Fitting a nanobody to a charged helical surface

A surface rich in charged side chains is already well served by water. A binder has to replace the water it displaces with suitable polar partners, while making use of whatever nonpolar surface lies between the charges. That is the problem at this largely helical site on an ABM domain-containing protein from Actinomycetota.

Target sequence: MYARVSTIQGPTDRMDEGIDTMRENILPAVKQIDGFKGVLNLIDRQTGKGLVVTLWETEEALKTSEEQANQLRRQAAESIGATSEPTVERYEVAMYEVEAPITV

Starting nanobody: QVQLQESGGGLVQAGGSLRLSCAASGSTSNIRFTDWDRQAPGKQRELVATISSGGIIYYADSVKGRFTISRDNAKNTVYLQMNSLKPEDTAVYYCNALVKLAPSKYATYWGQGTQVTVSS

Here is the predicted structure of the unmutated complex.
């Protein structure tokens, strides 16, 4: 499993707009890409810094998704008025462990 | 609060058709997405189809051209029309809805699932 980590810096007063755009526009589009396994969106409301971690089944899926991921990242940054160029890093996932409550 | 009730599952021969329904009740005006997912025995749950409140539609590659998602707003019901069914489509089918509660605040509500069995 592989990850793309995108860092986006934007105004602190537009963080909710960024979350809405991620949830309503970006996530539905990225879920359709072959090999997509998940997403984690982390935010710091005091600084306006956000991280988007996307998970991919294989290294090939990570690489083939790159162009569409770049388009979506530009859309996200534009929607919140990002104050600097987003950064992108790529990792192999060494461990994945989550504990989720049972829900019906 | 949103409640979802699935119906329309059953046993069908390969090549046959079924129509699943996901009826929503409660505070339905803020539903942003309704999804159909499926889970076969021993497999992970997978997304099958999505419809947004604005009518944007997405399909998994495995069902494109065979399945159609649609919505009847008057009935608060989302449908999955499943044509040309294959044994590989055998699964429990779940609907779920993403509801916007406030800016940046969402909840996901799930139905209990309906069994679809496709025999050869």

Residues are numbered sequentially along each chain, not by an antibody scheme. The target presents acidic Asp16, Asp20 and Glu24 alongside Ile19 and Arg23, followed by Pro28, Ala29, Lys31 and Gln32.

Each step makes replacements in the incumbent, the best nanobody so far. All structures and outcomes here are computed, with each verdict resting on a predicted interface and not on an experiment.

Step 1. Tyrosine 58 to asparagine, in the binder's CDR2 loop, and serine 104 to isoleucine, in CDR3, give a variant predicted to bind far worse. In the incumbent, Tyr58 rests against target Gln32, while Ser104 hydrogen-bonds to target Asp16 and touches Ile19. The variant has no reliable pose, so either the lost ring or the added bulk could be responsible.

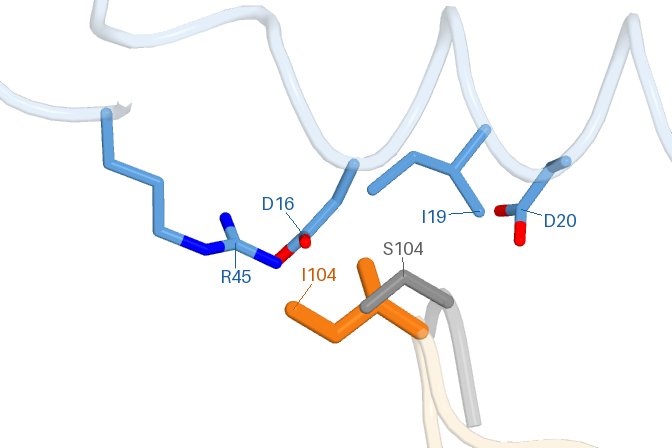
Serine 104 to isoleucine on the incumbent's pose, with the old side chain gray, the new one orange, and target Asp16, Ile19 and Asp20 blue. The close-ups each come from a single predicted structure, whose polar contacts are dashed; the description keeps to bonds found in a majority of the models.

Step 2. Combining phenylalanine 33 to tyrosine in CDR1 with serine 104 to alanine and threonine 108 to isoleucine in CDR3 is expected to be a large setback. Binder Phe33 lies against target Glu24 and Pro28, whereas Thr108 has no steady partner. Alanine gives up the serine hydroxyl, but without a dependable model the cause stays open.

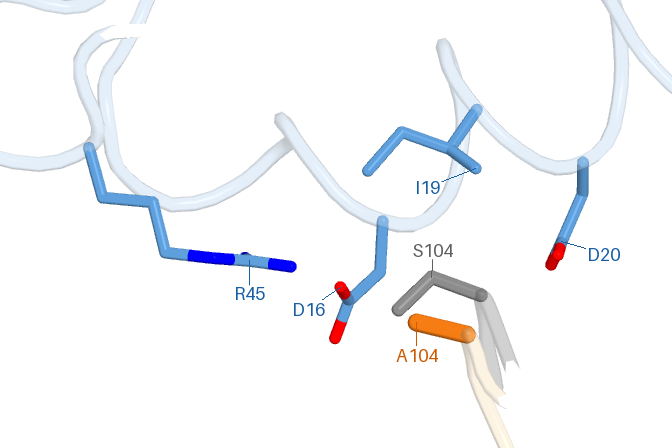
Serine 104 to alanine, overlaid on the incumbent's pose near target Asp16, Ile19 and Asp20.

Step 3. Modelling tyrosine 58 to threonine, tyrosine 59 to asparagine and proline 103 to valine suggests much poorer binding. Binder Tyr59 only grazes target Gln32, where Tyr58 packs, and Pro103 meets target Asp16. Removing two CDR2 rings and a proline that may stiffen CDR3 could cost both surface and shape, though no clear pose confirms this.

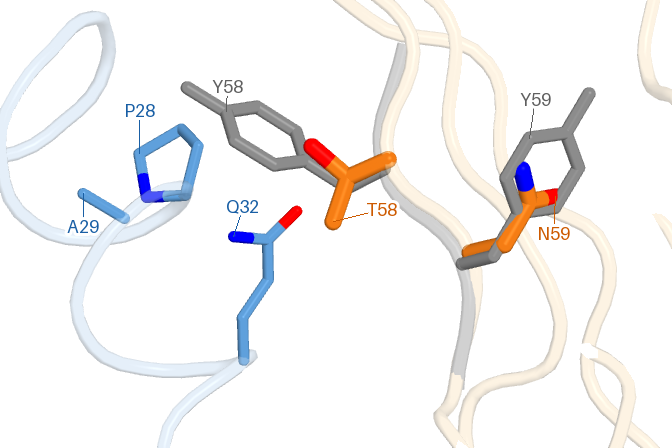
Tyrosine 58 to threonine and tyrosine 59 to asparagine, overlaid near target Pro28, Ala29 and Gln32.

Step 4. With arginine 32 to glutamine and tyrosine 106 to alanine, the nanobody is predicted to bind far less strongly. Arg32 in CDR1 leans on target Glu24. Tyr106 in CDR3 hydrogen-bonds to target Asp20 and Glu24 and lies against Arg23. Alanine offers neither hydroxyl nor ring, a plausible reason why the variant cannot be placed, although the lost charge may also matter.

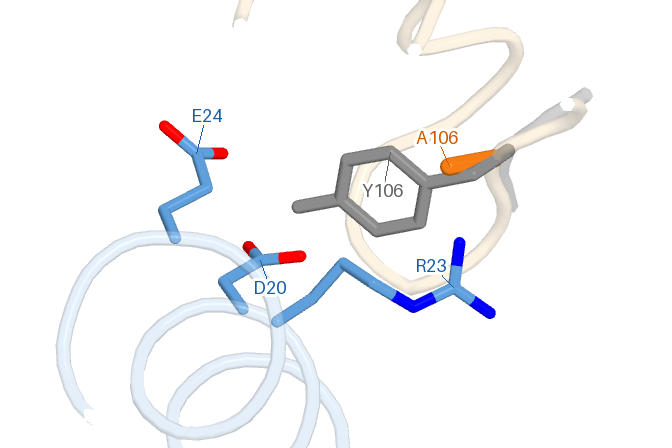
Tyrosine 106 to alanine, overlaid near target Asp20, Arg23 and Glu24.

Step 5. Under aspartate 35 to glycine and tyrosine 58 to glutamine, predicted affinity drops sharply. Asp35 in CDR1 has no consistent target contact, but glycine could loosen the backbone there. Flexible glutamine may also be a poor substitute for the ring against target Gln32. The modelled complex is too uncertain to decide.

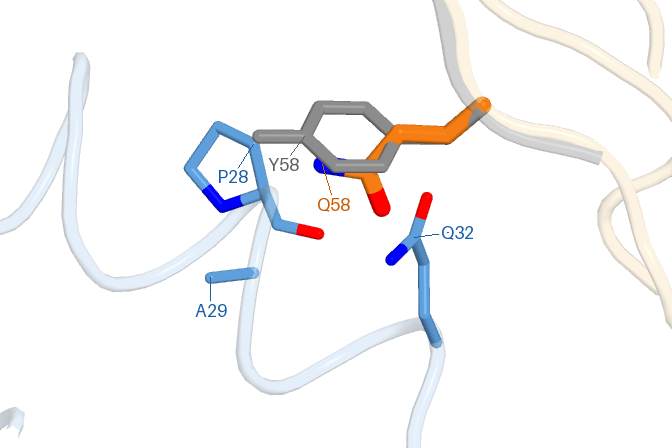
Tyrosine 58 to glutamine, overlaid near target Pro28, Ala29 and Gln32.

Step 6. Computed against the incumbent, serine 104 to alanine with tyrosine 106 to methionine is strongly negative for binding. Both replacements remove hydroxyls that serve the target's acids, Asp16 for the serine and Asp20 and Glu24 for the tyrosine. No settled pose emerges, perhaps because methionine supplies bulk without a hydrogen-bond donor.

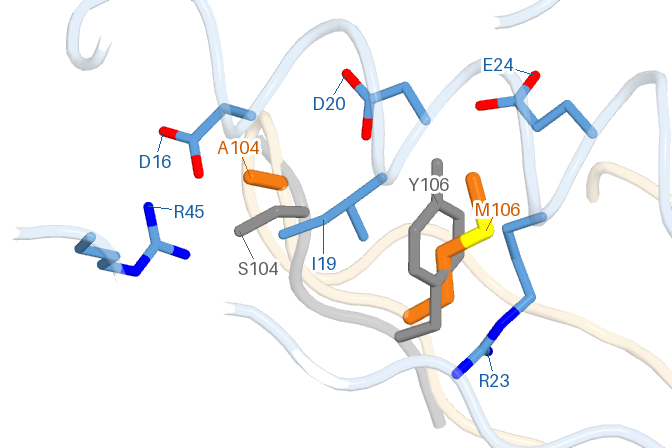
Tyrosine 106 to methionine and serine 104 to alanine, overlaid near target Asp16, Asp20 and Glu24.

Step 7. The variant with arginine 32 to lysine, lysine 100 to asparagine and proline 103 to asparagine is expected to bind far worse. Lys100 in CDR3 forms salt bridges with target Asp20 and Glu24, which neutral asparagine cannot do. That is the natural suspect, but three replacements and an unresolved pose prevent firm blame.

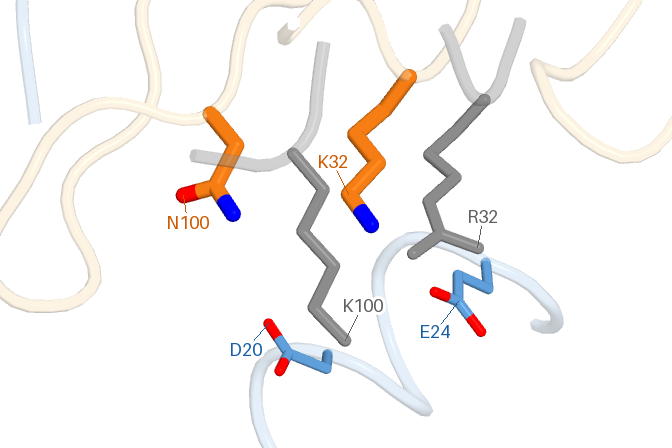
Lysine 100 to asparagine and arginine 32 to lysine, beside target Asp20 and Glu24.

Step 8. Leucine 98 to glutamine with serine 104 to asparagine is a major predicted setback. Leu98 in CDR3 sits against target Arg23, whose long carbon chain can suit a nonpolar neighbour. Glutamine may pack less well there, and asparagine may crowd target Asp16 and Ile19, but the variant's placement is uncertain.

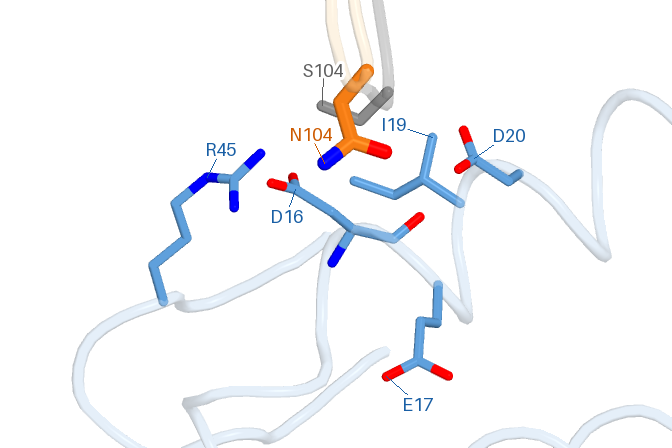
Serine 104 to asparagine, overlaid near target Asp16, Glu17, Ile19 and Asp20.

Step 9. Modelling tyrosine 58 to phenylalanine and serine 104 to alanine suggests essentially unchanged binding. Phe58 contacts target Pro28 as well as Gln32. Ala104 loses the hydrogen bond to target Asp16 but still nestles against Asp16 and Ile19 and keeps its backbone bond to Asp20. Binder Pro103 slips off Asp16. Both hydroxyls appear dispensable, though a tie leaves the starting design as the incumbent.

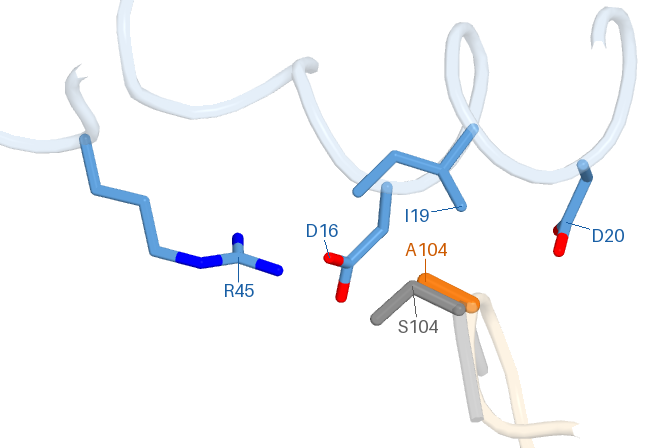
Serine 104 to alanine, beside target Asp16, Ile19 and Asp20.

Step 10. With isoleucine 57 to threonine and proline 103 to lysine, the nanobody is computed to bind less strongly. Ile57 in CDR2 has no stable target contact, and Pro103 touches target Asp16. Lysine beside an acid looks attractive, yet no convincing pose results. Losing proline's rigidity may outweigh any attraction.

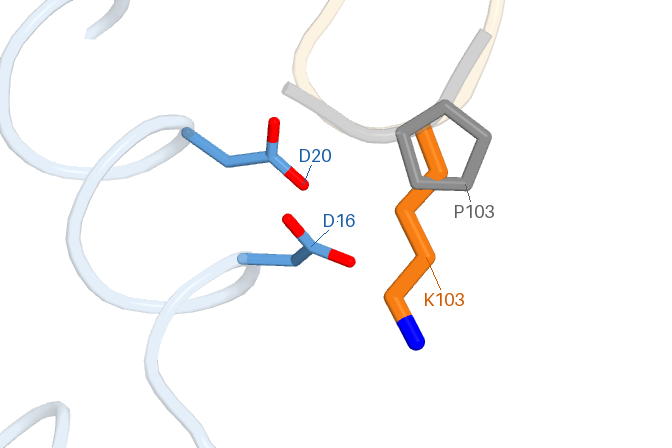
Proline 103 to lysine, beside target Asp16 and Asp20.

Step 11. Under tyrosine 58 to phenylalanine and tyrosine 106 to lysine, modelled affinity falls steeply, and the pose becomes unreliable. Phe58 is tolerated in step 9, so suspicion falls on Lys106. A positive charge near target Asp20 and Glu24 apparently cannot replace tyrosine's combination of packing and hydrogen bonding.

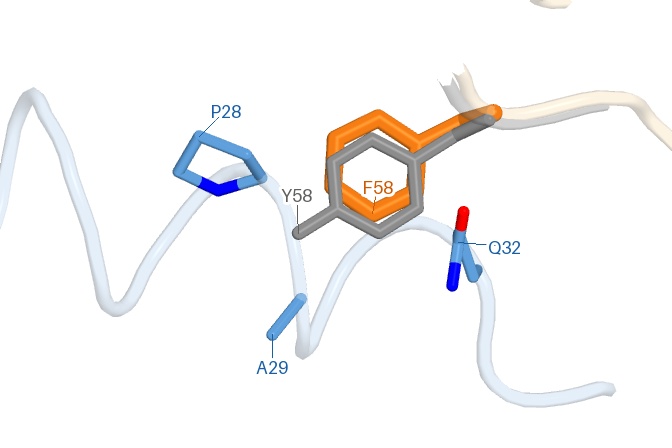
Tyrosine 58 to phenylalanine, overlaid near target Pro28, Ala29 and Gln32.

Step 12. For phenylalanine 33 to tyrosine, leucine 98 to isoleucine and tyrosine 106 to asparagine, the computed outcome is heavily negative. All three original residues touch target Arg23 or Glu24, and the variant finds no definite position. Asparagine can donate hydrogen bonds, but may be too short to reach the acids that Tyr106 serves.

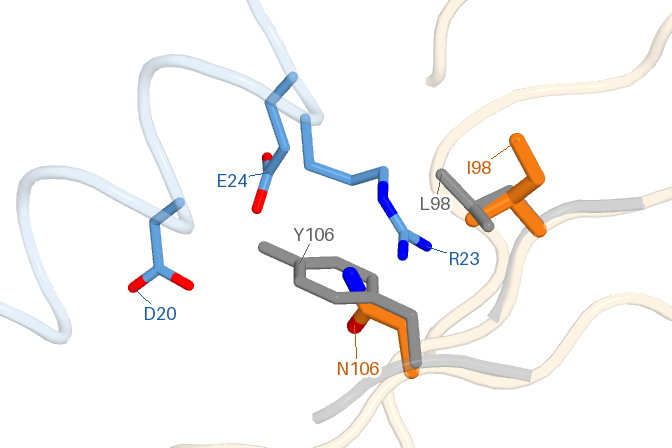
Tyrosine 106 to asparagine and leucine 98 to isoleucine, overlaid near target Asp20, Arg23 and Glu24.

Step 13. Tyrosine 59 to valine and tyrosine 106 to arginine yield a variant predicted to bind much worse. Its contacts cannot be trusted, but Tyr59 merely brushes target Gln32, making position 106 the likelier cause. Arginine there could pair with the acids, yet would also sit beside the like charge of target Arg23.

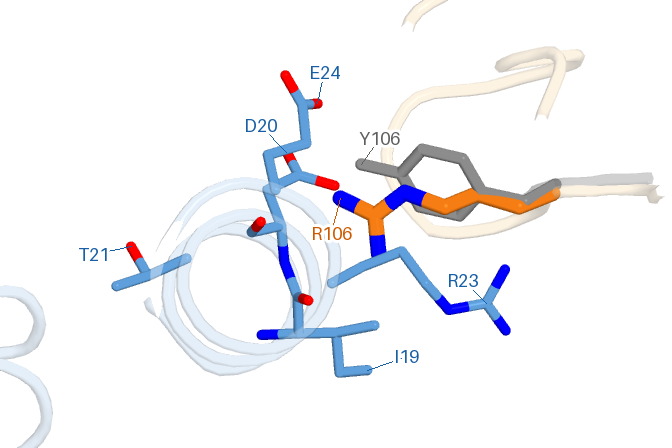
Tyrosine 106 to arginine, overlaid near target Asp20, Arg23 and Glu24.

Step 14. Together, phenylalanine 33 to tyrosine, leucine 98 to valine and serine 104 to alanine are a predicted improvement, and all three enter the incumbent. Tyr33 keeps the contact with target Pro28 and adds a hydrogen bond to the backbone of Arg23. Val98 still meets Arg23, and Ala104 sits as in step 9. Binder Arg32 gains a salt bridge to target Glu24, and Thr108 a hydrogen bond to Arg23, while Pro103 leaves Asp16. The new polar links may explain the gain. However, Tyr33 and Ala104 also appear in step 2, so their success seems to depend on position 98, 108 or both.

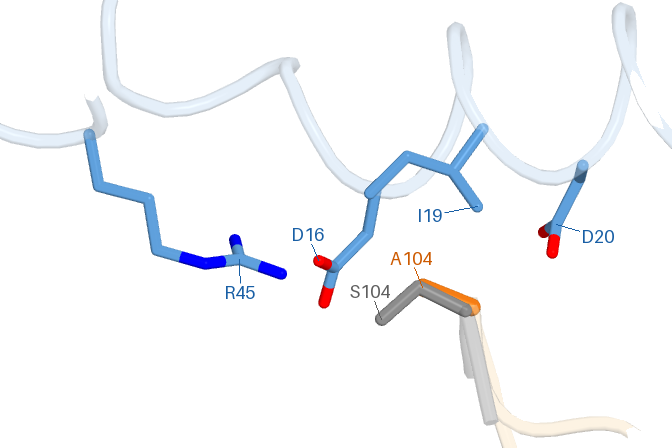
Serine 104 to alanine, with target Asp16, Ile19, Asp20 and Arg45.

Step 15. Modelling tyrosine 58 to leucine, alanine 104 to tyrosine and tyrosine 106 to glutamate suggests far poorer binding, with no credible pose. The incumbent's Tyr58 now covers target Pro28, Ala29 and Gln32. Leucine removes that flat face, Tyr104 may crowd target Asp16 and Ile19, and Glu106 risks repulsion from Asp20 and Glu24.

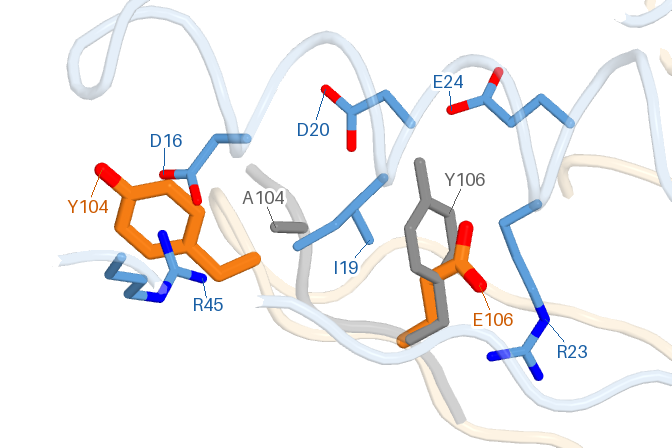
Alanine 104 to tyrosine and tyrosine 106 to glutamate, overlaid near target Asp16, Asp20 and Glu24.

Step 16. With arginine 32 to serine and tyrosine 58 to histidine, the nanobody is expected to bind much less strongly. Serine cannot keep the salt bridge to target Glu24, and histidine offers a smaller, more polar ring to Pro28, Ala29 and Gln32. Either could account for the poorly defined complex.

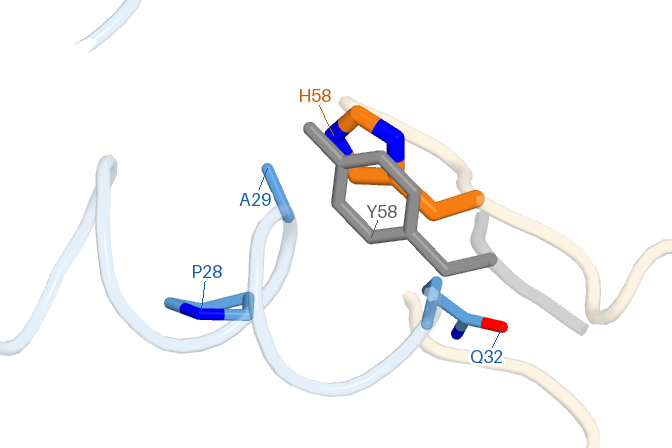
Tyrosine 58 to histidine, beside target Pro28, Ala29 and Gln32.

Step 17. Under tyrosine 33 to tryptophan and aspartate 35 to glutamate, predicted affinity goes down. The incumbent's Asp35 now forms a salt bridge with target Lys31, which Glu35 preserves. Trp33 lies against target Arg23 and Glu24, giving up the backbone hydrogen bond and the Pro28 contact. Binder Val98 and Thr108 lose touch with Arg23, and Arg32 loses its packing against Glu24, suggesting that the larger ring disturbs its neighbours.

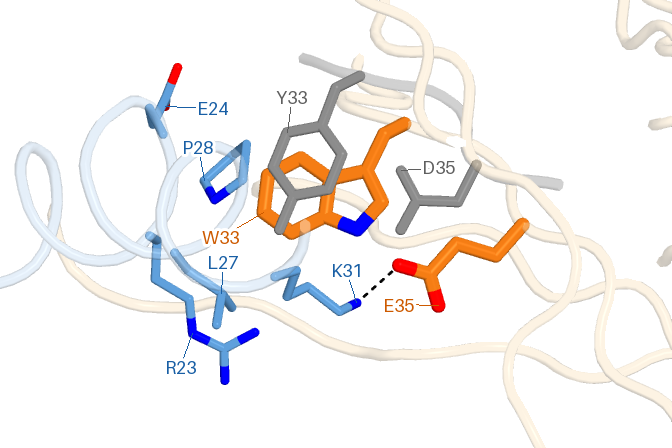
Tyrosine 33 to tryptophan and aspartate 35 to glutamate, beside target Arg23, Glu24, Pro28 and Lys31.

Step 18. Computed against the incumbent, threonine 50 to leucine with tyrosine 59 to serine is positive for binding, and both CDR2 replacements are kept. Thr50 hardly reaches target Pro28, whereas Leu50 settles against its nonpolar ring. Ser59, like the tyrosine, only skims target Gln32. The contacts point to leucine, though neither replacement is tested alone.

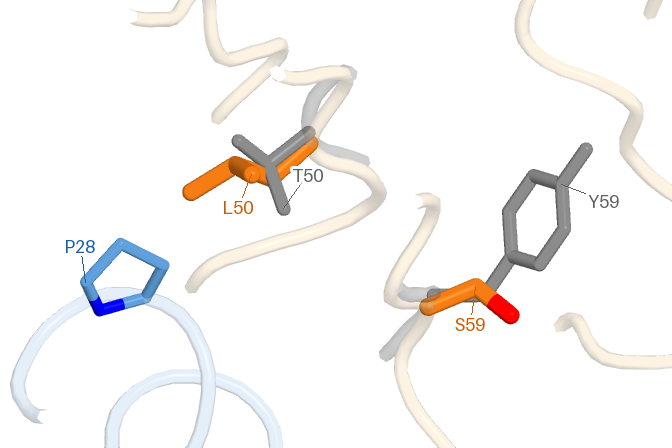
Threonine 50 to leucine and tyrosine 59 to serine, with target Pro28.

The best design combines Tyr33, Val98 and Ala104 from step 14 with Leu50 and Ser59 from step 18. It is predicted to bind far better than the start, with moderate confidence in the modelled interface.

Final nanobody: QVQLQESGGGLVQAGGSLRLSCAASGSTSNIRYTDWDRQAPGKQRELVALISSGGIIYSADSVKGRFTISRDNAKNTVYLQMNSLKPEDTAVYYCNAVVKLAPAKYATYWGQGTQVTVSS

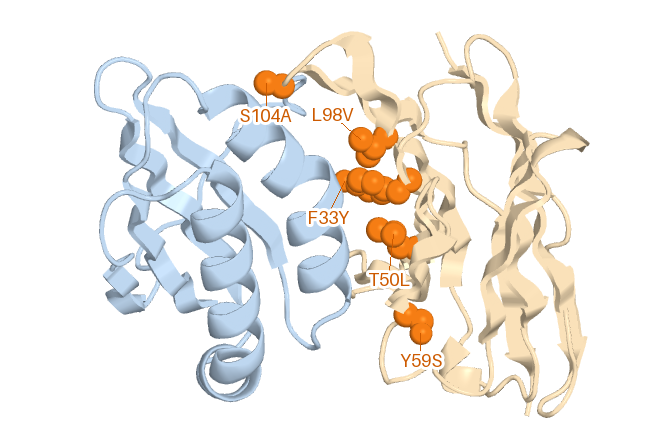
The final complex, with the target pale blue, the binder pale orange and side chains that differ from the start as orange spheres.

At the target's acidic patch, the predictions favor positive charges and a well-placed hydroxyl. Binder Lys100 pairs with Asp20 and Glu24, Arg32 pairs with Glu24, and Tyr106 bonds to both acids while lying against Arg23. Nearby, they favor a small residue at binder position 104, a compact nonpolar one at 98, and a tyrosine at 33 that reaches the target's backbone.

Around target Pro28, the preference is for nonpolar cover, with leucine at binder position 50 and tyrosine, or probably phenylalanine, at 58. An acid at 35 complements target Lys31. The binder's framework also takes part, with Leu47 against target Lys31 and Gln32, and Gln44 hydrogen-bonded to target Lys37.

The predictions discourage replacing Tyr106, removing the charge at 32 or 100, enlarging 104, putting tryptophan at 33, or giving up the six-membered ring at 58. Each warning comes from replacements made in combination, and the most repeated concern the binder's rings at 58 and 106.